Editing a minibinder against an immunity repressor

The target was an immunity repressor, or possibly one domain of it. The site was a largely helical surface mixing hydrophobic and charged side chains, and the starting design was a helical minibinder of 90 residues.

Target sequence: MPQTYIKPTTTIEAYATYRLGRKVTVEEAATSLGLSRTQYWNRRTEEKIGADHVLRAAHYFGLNPVQALVEMGCIPLATLRECVAAWDAEWDAKD

Starting binder sequence: MSAFFLAFKFLEKFANKSPEEIKKAIKKRKKKLKKSEDLPEDYINAVIAILELMQYYLLNIKGVKDPKSALKEIKKEFKEFLKEYDEEEQ

Predicted structure:
Amino acid sequence: MPQTYIKPTTTIEAYATYRLGRKVTVEEAATSLGLSRTQYWNRRTEEKIGADHVLRAAHYFGLNPVQALVEMGCIPLATLRECVAAWDAEWDAKD
Amino acid sequence: MSAFFLAFKFLEKFANKSPEEIKKAIKKRKKKLKKSEDLPEDYINAVIAILELMQYYLLNIKGVKDPKSALKEIKKEFKEFLKEYDEEEQ
């Protein structure tokens, strides 16, 4: 069966630690998602952390949502480039 | 047609719907995508991430009430991200 979740390349607490420049604990990461520490740990263990979780954490920690999605592996950089190129081509075609 | 374009075209149909209706529409679209056997998993995952990003902008960003406004803001952010990313490679 297809998975409903994106597998981030790192943990929420590790990414937030990197971007904020201070230690972010597993408990803070769980809080960012509205989960207990145990619920969050179980989701990580079961590989059920996806783009919706990344976005919720980014919002909680005041991080850039697009940057978080790309850097945590939810959107490939190549896909983002294709989107921007398609929008630019659409603008040119209006002339 | 890119995954992003198709996701945005889908959301335009619900531009004037409530946040709950938009949330339901996104859930239904994600379920349909997961049943697809012809699309690569990475493509499906990227489309799902875009649908989540659209919902994020529609629900959390002031002044963003429809897919057109969301597209404008997301496009601006995508371009800013790529500009900074490309400058850091120098």

All structures and binding effects here were computed and would need experiments to confirm them. Each candidate was made by editing the best binder so far, called the parent, and was compared with it.

The first candidate had lysine in place of Glu52, which sat against target Ala51 and the like-charged Asp52, and phenylalanine in place of Leu53, which packed on target Val66 and Leu69. The predicted consequence for complex formation was a loss. The binder shifted, the lysine found no steady partner, and the phenylalanine lay against target Asp52. Giving up hydrophobic packing may have outweighed any relief from repulsion.

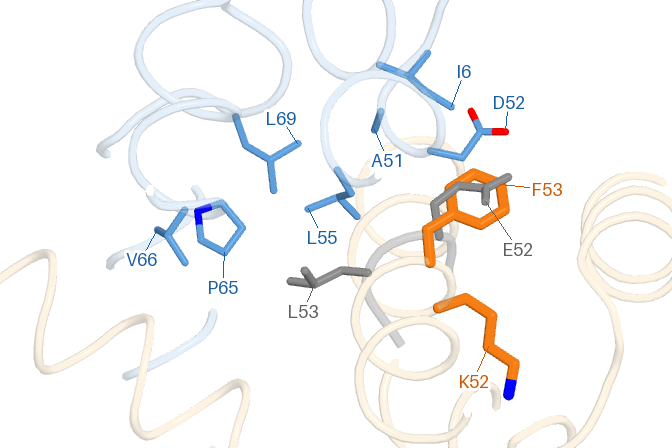
Binder edits Glu52 to lysine and Leu53 to phenylalanine near target Asp52, Val66 and Leu69, with old side chains gray, new ones orange and target residues blue. In every panel, a dashed line is a polar contact in that particular model; the text follows the consensus of the predictions, so the two can differ.

The second candidate had methionine in place of both Lys17, a loop residue without steady target contact, and Glu77, which hydrogen-bonded to target Asn64 and touched Val66. With these edits, the binder was expected to bind worse. Met17 stayed clear, while Met77 packed on target Pro65 and Val66, probably a poor exchange for the hydrogen bond.

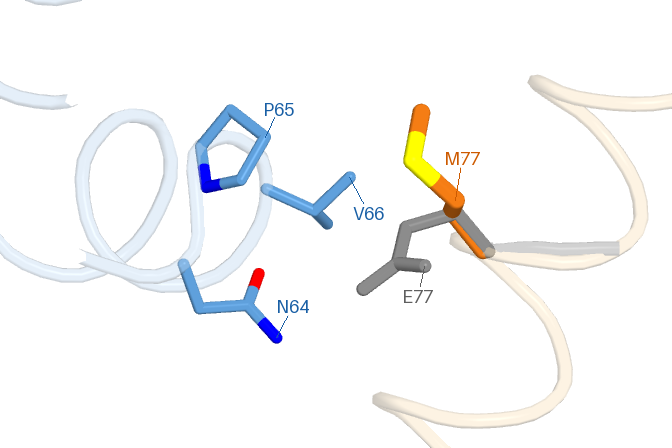
Binder Glu77 to methionine, beside target Asn64, Pro65 and Val66.

Next came threonine in place of Leu53 and glycine in place of Glu77, whose partners included target Leu69 and Asn64, respectively. The complex was predicted to be much less stable. Both smaller residues only grazed the target. Lost contacts were a likely cause, and glycine may also have weakened the fourth helix.

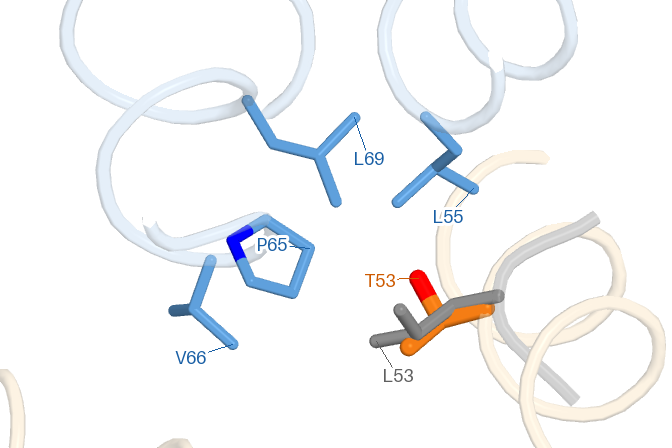
Binder Leu53 to threonine, near target Leu55, Val66 and Leu69.

The fourth candidate had arginine in place of Lys79, which touched target Val84 and formed a salt bridge with Asp88, and tyrosine in place of Phe81, which packed on target Val66, Gln67, Val70 and Leu80. This variant was predicted to be better able to bind and became the parent. Arg79 kept the lysine's contacts and reached target Trp87, while Tyr81 stayed on target Gln67 and Val70. Its hydroxyl may have suited that partly polar spot, but the edits' contributions could not be separated.

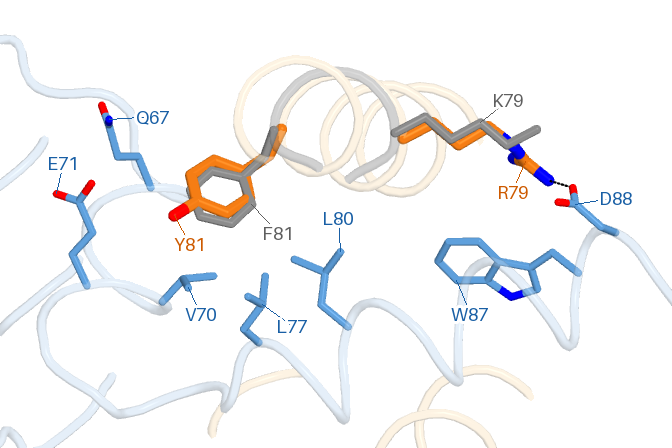
Binder Lys79 to arginine and Phe81 to tyrosine, with target Gln67, Val70, Trp87 and Asp88.

Tryptophan in place of Ile50, which brushed target Ile75, was then paired with arginine in place of Lys75, which lay on target Trp87. The computed effect on complex formation was a large loss. Arg75 added contact with target Trp91 and a salt bridge to Asp88, but Trp50 made no steady target contact. Its bulk may have disturbed the third helix, where binder Leu53 left target Val66.

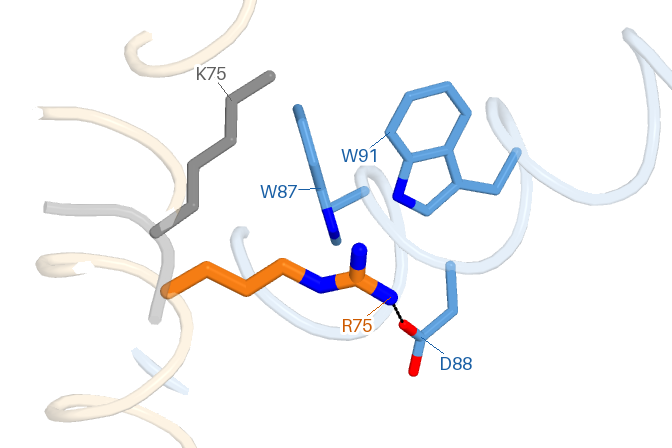
Binder Lys75 to arginine, beside target Trp87, Asp88 and Trp91.

The sixth candidate had serine in place of Ala46, which grazed target Ile6, and arginine in place of Ala49, which grazed target Ala51 and Cys74. So edited, the binder was expected to bind far worse. It changed position, and both new residues merely brushed target Tyr5. This face of the third helix may have had little room for larger, polar groups.

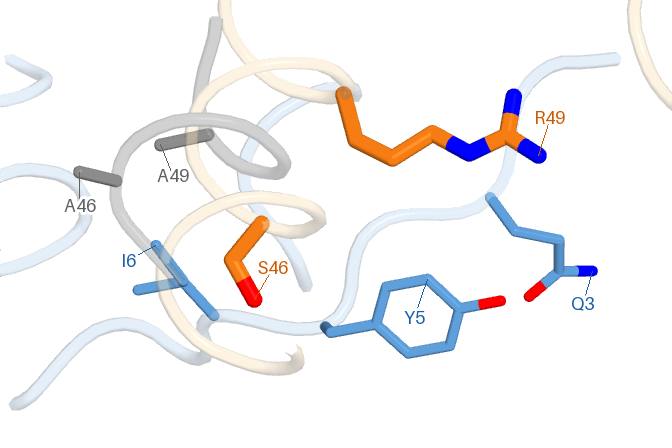
Binder Ala46 to serine and Ala49 to arginine near target Gln3, Tyr5 and Ile6, with the old binder overlaid on the new pose.

Serine in place of Arg79, which contacted target Val84, Trp87 and Asp88, came with methionine in place of Leu82, which packed on target Leu80, Arg81 and Val84. The modelled complex was less stable. Met82 kept the leucine's partners, Ser79 only skimmed target Val84, and the binder shifted. Either serine's weak helix preference or methionine's flexibility could have contributed.

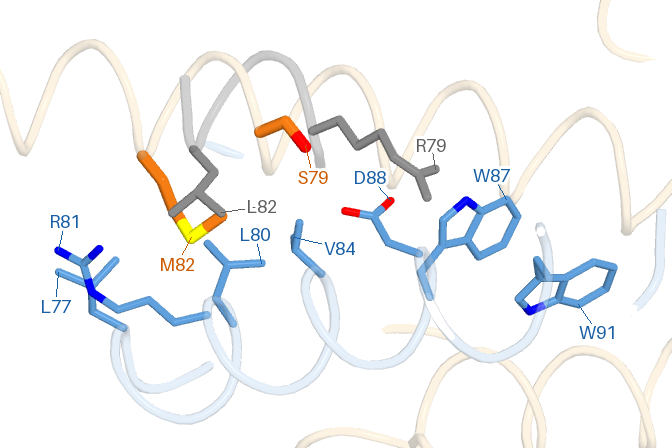
Binder Arg79 to serine and Leu82 to methionine, with target Leu80, Arg81, Val84, Trp87 and Asp88.

The eighth candidate had leucine in place of Phe5, which touched target Ala86, Trp87 and Glu90, and tyrosine in place of Phe78, which sat among target Val66, Ile75, Leu80, Cys83 and Trp87. The variant was predicted to be less able to bind. The binder moved, Leu5 retained only target Glu90, and Tyr78 traded target Ile75, Cys83 and Trp87 for Arg81 and Val84. A hydroxyl was probably unwelcome in such nonpolar surroundings.

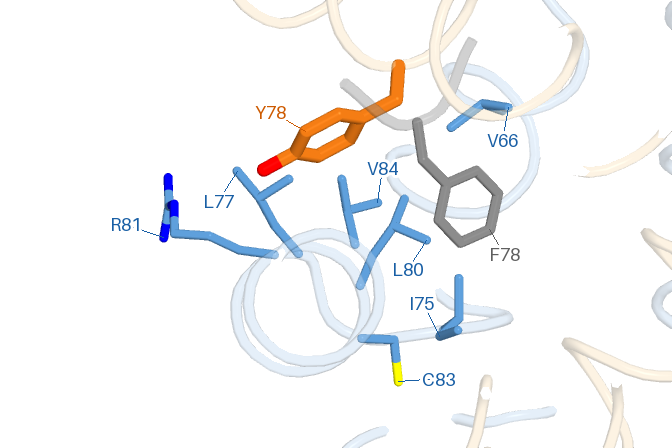
Binder Phe78 to tyrosine, among target Val66, Ile75, Leu80, Arg81, Cys83 and Val84.

The ninth candidate had leucine in place of Phe4, which packed on target Ile6, Ile75, Pro76 and Thr79, and glutamine in place of Arg79, the partner of target Asp88. The predicted result for complex formation was a gain, making this the parent. Leu4 settled on target Thr79, Leu80 and Cys83, and binder Ser2 now hydrogen-bonded to the backbone of target Thr79 and touched Glu82 and Cys83. The smaller leucine may have seated the first helix better, though it was never tested alone. Gln79 made only glancing contacts, so the salt bridge appeared dispensable.

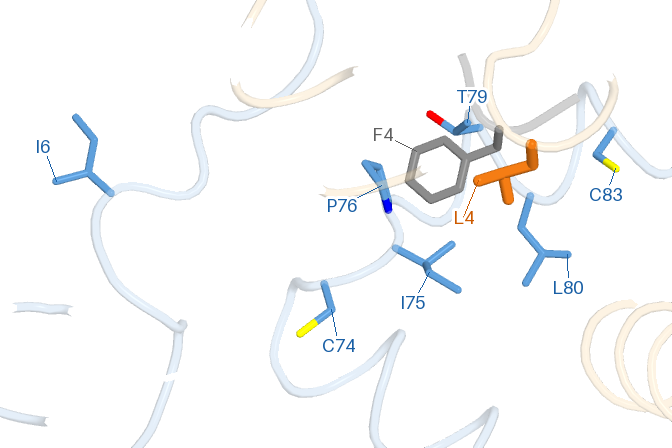
Binder Phe4 to leucine, near target Ile75, Pro76, Thr79, Leu80 and Cys83.

Aspartate in place of Phe5, now on target Cys83, Ala86, Trp87 and Glu90, was combined with methionine in place of Glu88, which had no steady target contact. With both present, the binder was expected to bind much worse. Met88 stayed clear, Asp5 lay near the like-charged target Glu90, and the binder shifted, losing its Ser2 hydrogen bond. Removing the ring was the likely cost, perhaps compounded by repulsion.

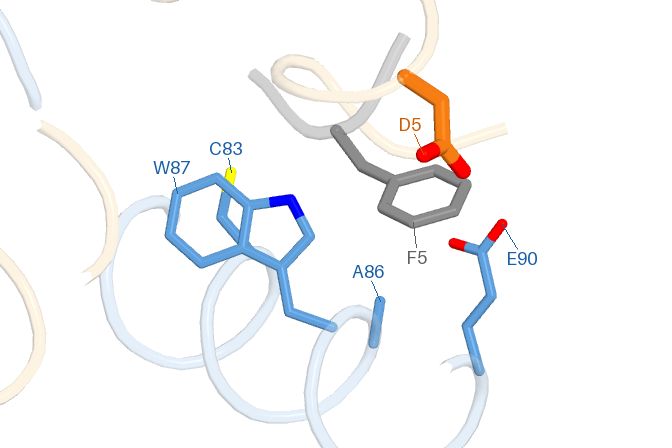
Binder Phe5 to aspartate, beside target Cys83, Ala86, Trp87 and Glu90.

The eleventh candidate had threonine in place of Ala46, which brushed target Cys74, and arginine in place of Lys75, on target Trp87. The complex was computed to be far less stable. Arg75 again bridged to target Asp88, and Thr46 met target Thr79, from which binder Ser2 and Leu4 withdrew. The threonine may have crowded them out.

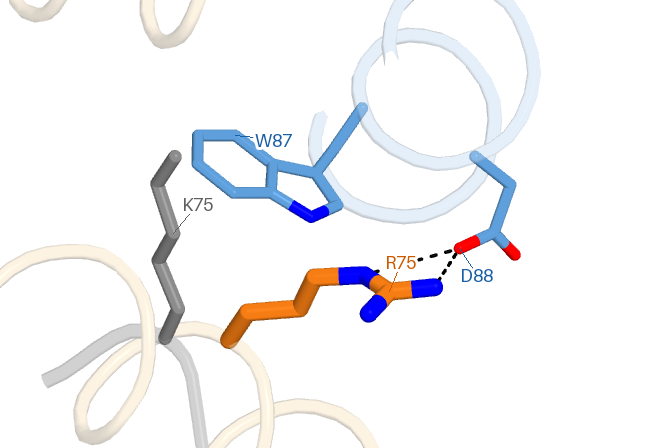
Binder Lys75 to arginine, with target Trp87 and Asp88.

Threonine in place of Ala46, beside target Cys74, was then tried with isoleucine in place of Glu87, which lacked steady target contact. This variant was predicted to be much less able to bind. Ile87 stayed clear, while Thr46 again met target Thr79 and binder Ser2 lost its hydrogen bond. The repetition pointed toward crowding by the threonine, without proving it.

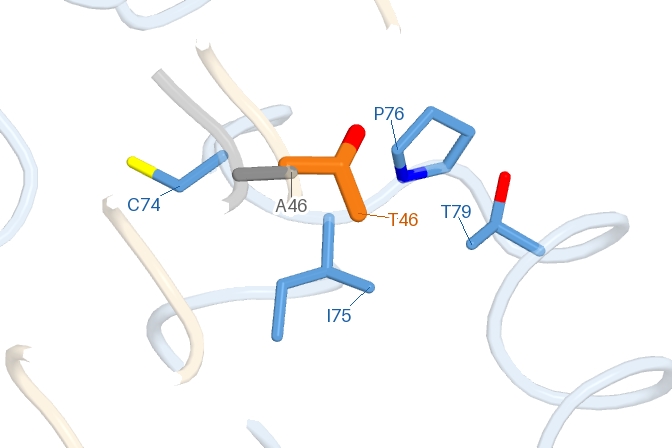
Binder Ala46 to threonine, near target Cys74, Ile75, Pro76 and Thr79.

The thirteenth candidate had aspartate in place of Phe5, whose partners included target Trp87, and arginine in place of Gln79, which skimmed target Val84 and Trp87. The modelled effect on complex formation was a loss. Arg79 restored the bridge to target Asp88, but Asp5 only grazed target Cys83 and binder Ser2 let go. The bridge apparently could not make up for the missing ring.

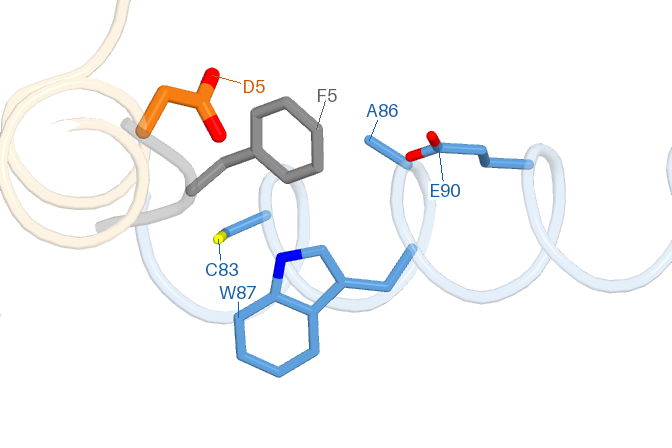
Binder Phe5 to aspartate, shown with target Cys83, Ala86, Trp87 and Glu90.

Glutamate in place of Asn60, which packed on target His59, accompanied isoleucine in place of Tyr85, which packed on target Leu77. Carrying these edits, the binder was expected to bind worse. Glu60 merely brushed target His59, Ile85 grazed target Arg81, and binder Ser2 and Glu77 lost their hydrogen bonds. Isoleucine probably lacked the reach to cover target Leu77.

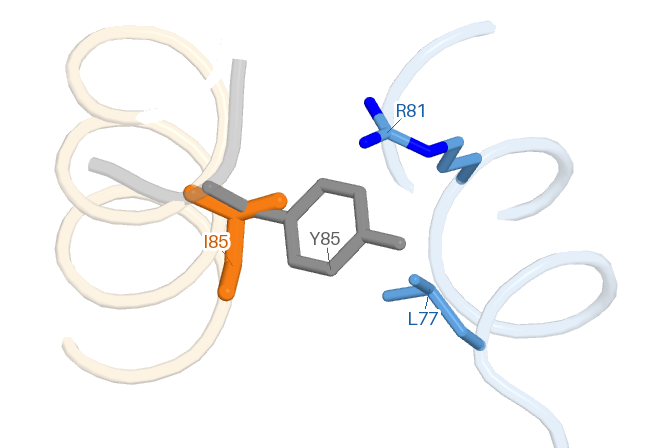
Binder Tyr85 to isoleucine, near target Leu77 and Arg81.

The fifteenth candidate had tryptophan in place of Phe5 and leucine in place of Phe78, replacing rings that both touched target Trp87. The predicted complex was much less stable. Trp5 left its patch for target Lys94, while Leu78 kept target Val66 and Leu80 but exchanged Trp87 for Val84. Phenylalanine's size and shape seemed to matter at one or both positions.

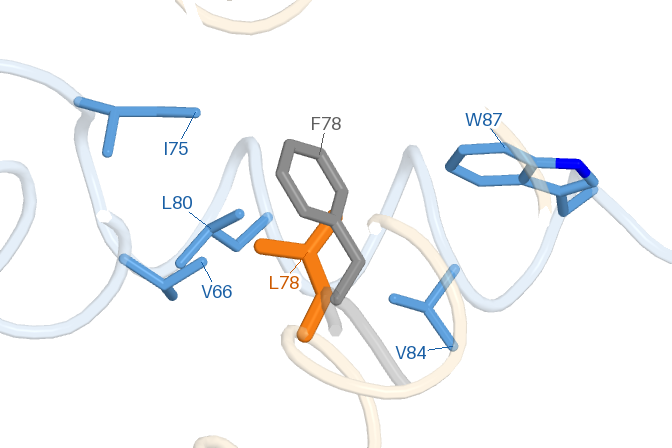
Binder Phe78 to leucine, among target Val66, Leu80, Val84 and Trp87.

Arginine in place of Lys75, on target Trp87, was next paired with threonine in place of Leu82, on target Leu80, Arg81 and Val84. The variant was computed to be less able to bind. Arg75 bridged to target Asp88, but Thr82 lost target Val84 and binder Ser2 lost its hydrogen bond. Threonine was probably too short and polar for this patch.

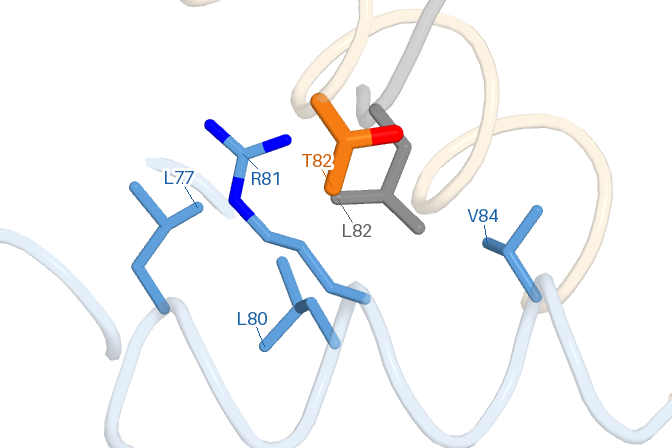
Binder Leu82 to threonine, beside target Leu80, Arg81 and Val84.

The seventeenth candidate had valine in place of Tyr56, which spanned target Leu55, His59 and Pro65, and phenylalanine in place of Tyr81, on target Val66, Gln67 and Val70. The predicted consequence for complex formation was a large loss. Phe81 kept those partners and added target Leu80, whereas Val56 held only target Leu55. Losing the ring at position 56 was the likelier cause, although both changed together.

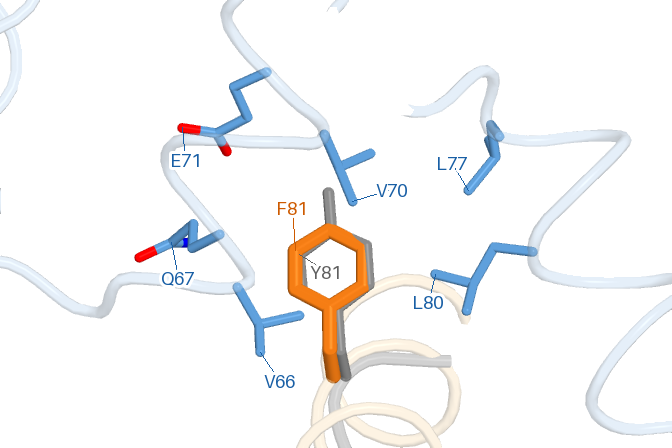
Binder Tyr81 to phenylalanine, with target Val66, Gln67, Val70 and Leu80.

The best design overall was the ninth candidate, with leucine in place of Phe4, glutamine in place of Lys79 and tyrosine in place of Phe81. Its interface was modelled confidently, and it was predicted to bind better than the starting design.

Final binder sequence: MSALFLAFKFLEKFANKSPEEIKKAIKKRKKKLKKSEDLPEDYINAVIAILELMQYYLLNIKGVKDPKSALKEIKKEFQEYLKEYDEEEQ

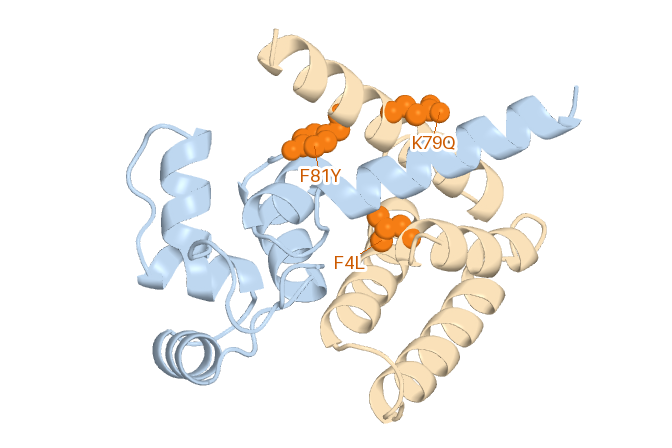
The final complex, with the target pale blue, the binder pale orange and side chains differing from the start as orange spheres.

Edits always came in pairs, so preferences at single positions remained inferences. The predictions favored broad hydrophobic coverage of the target from Val66 to Trp87, with binder leucines at 4, 53 and 82 and phenylalanines at 5 and 78, alongside the unedited Phe8. They also favored tyrosines at 56, 81 and 85, reaching target His59, Gln67 and Leu77, respectively. Hydrogen bonds from binder Ser2 to the backbone of target Thr79 and from binder Glu77 to target Asn64 appeared worth keeping.

The predictions disfavored enlarging the binder's alanines at 46 and 49, shrinking its leucines at 53 and 82 or tyrosines at 56 and 85, and placing an acid at position 5 near target Glu90. A salt bridge to target Asp88 was not needed, and never justified losing the packing around it.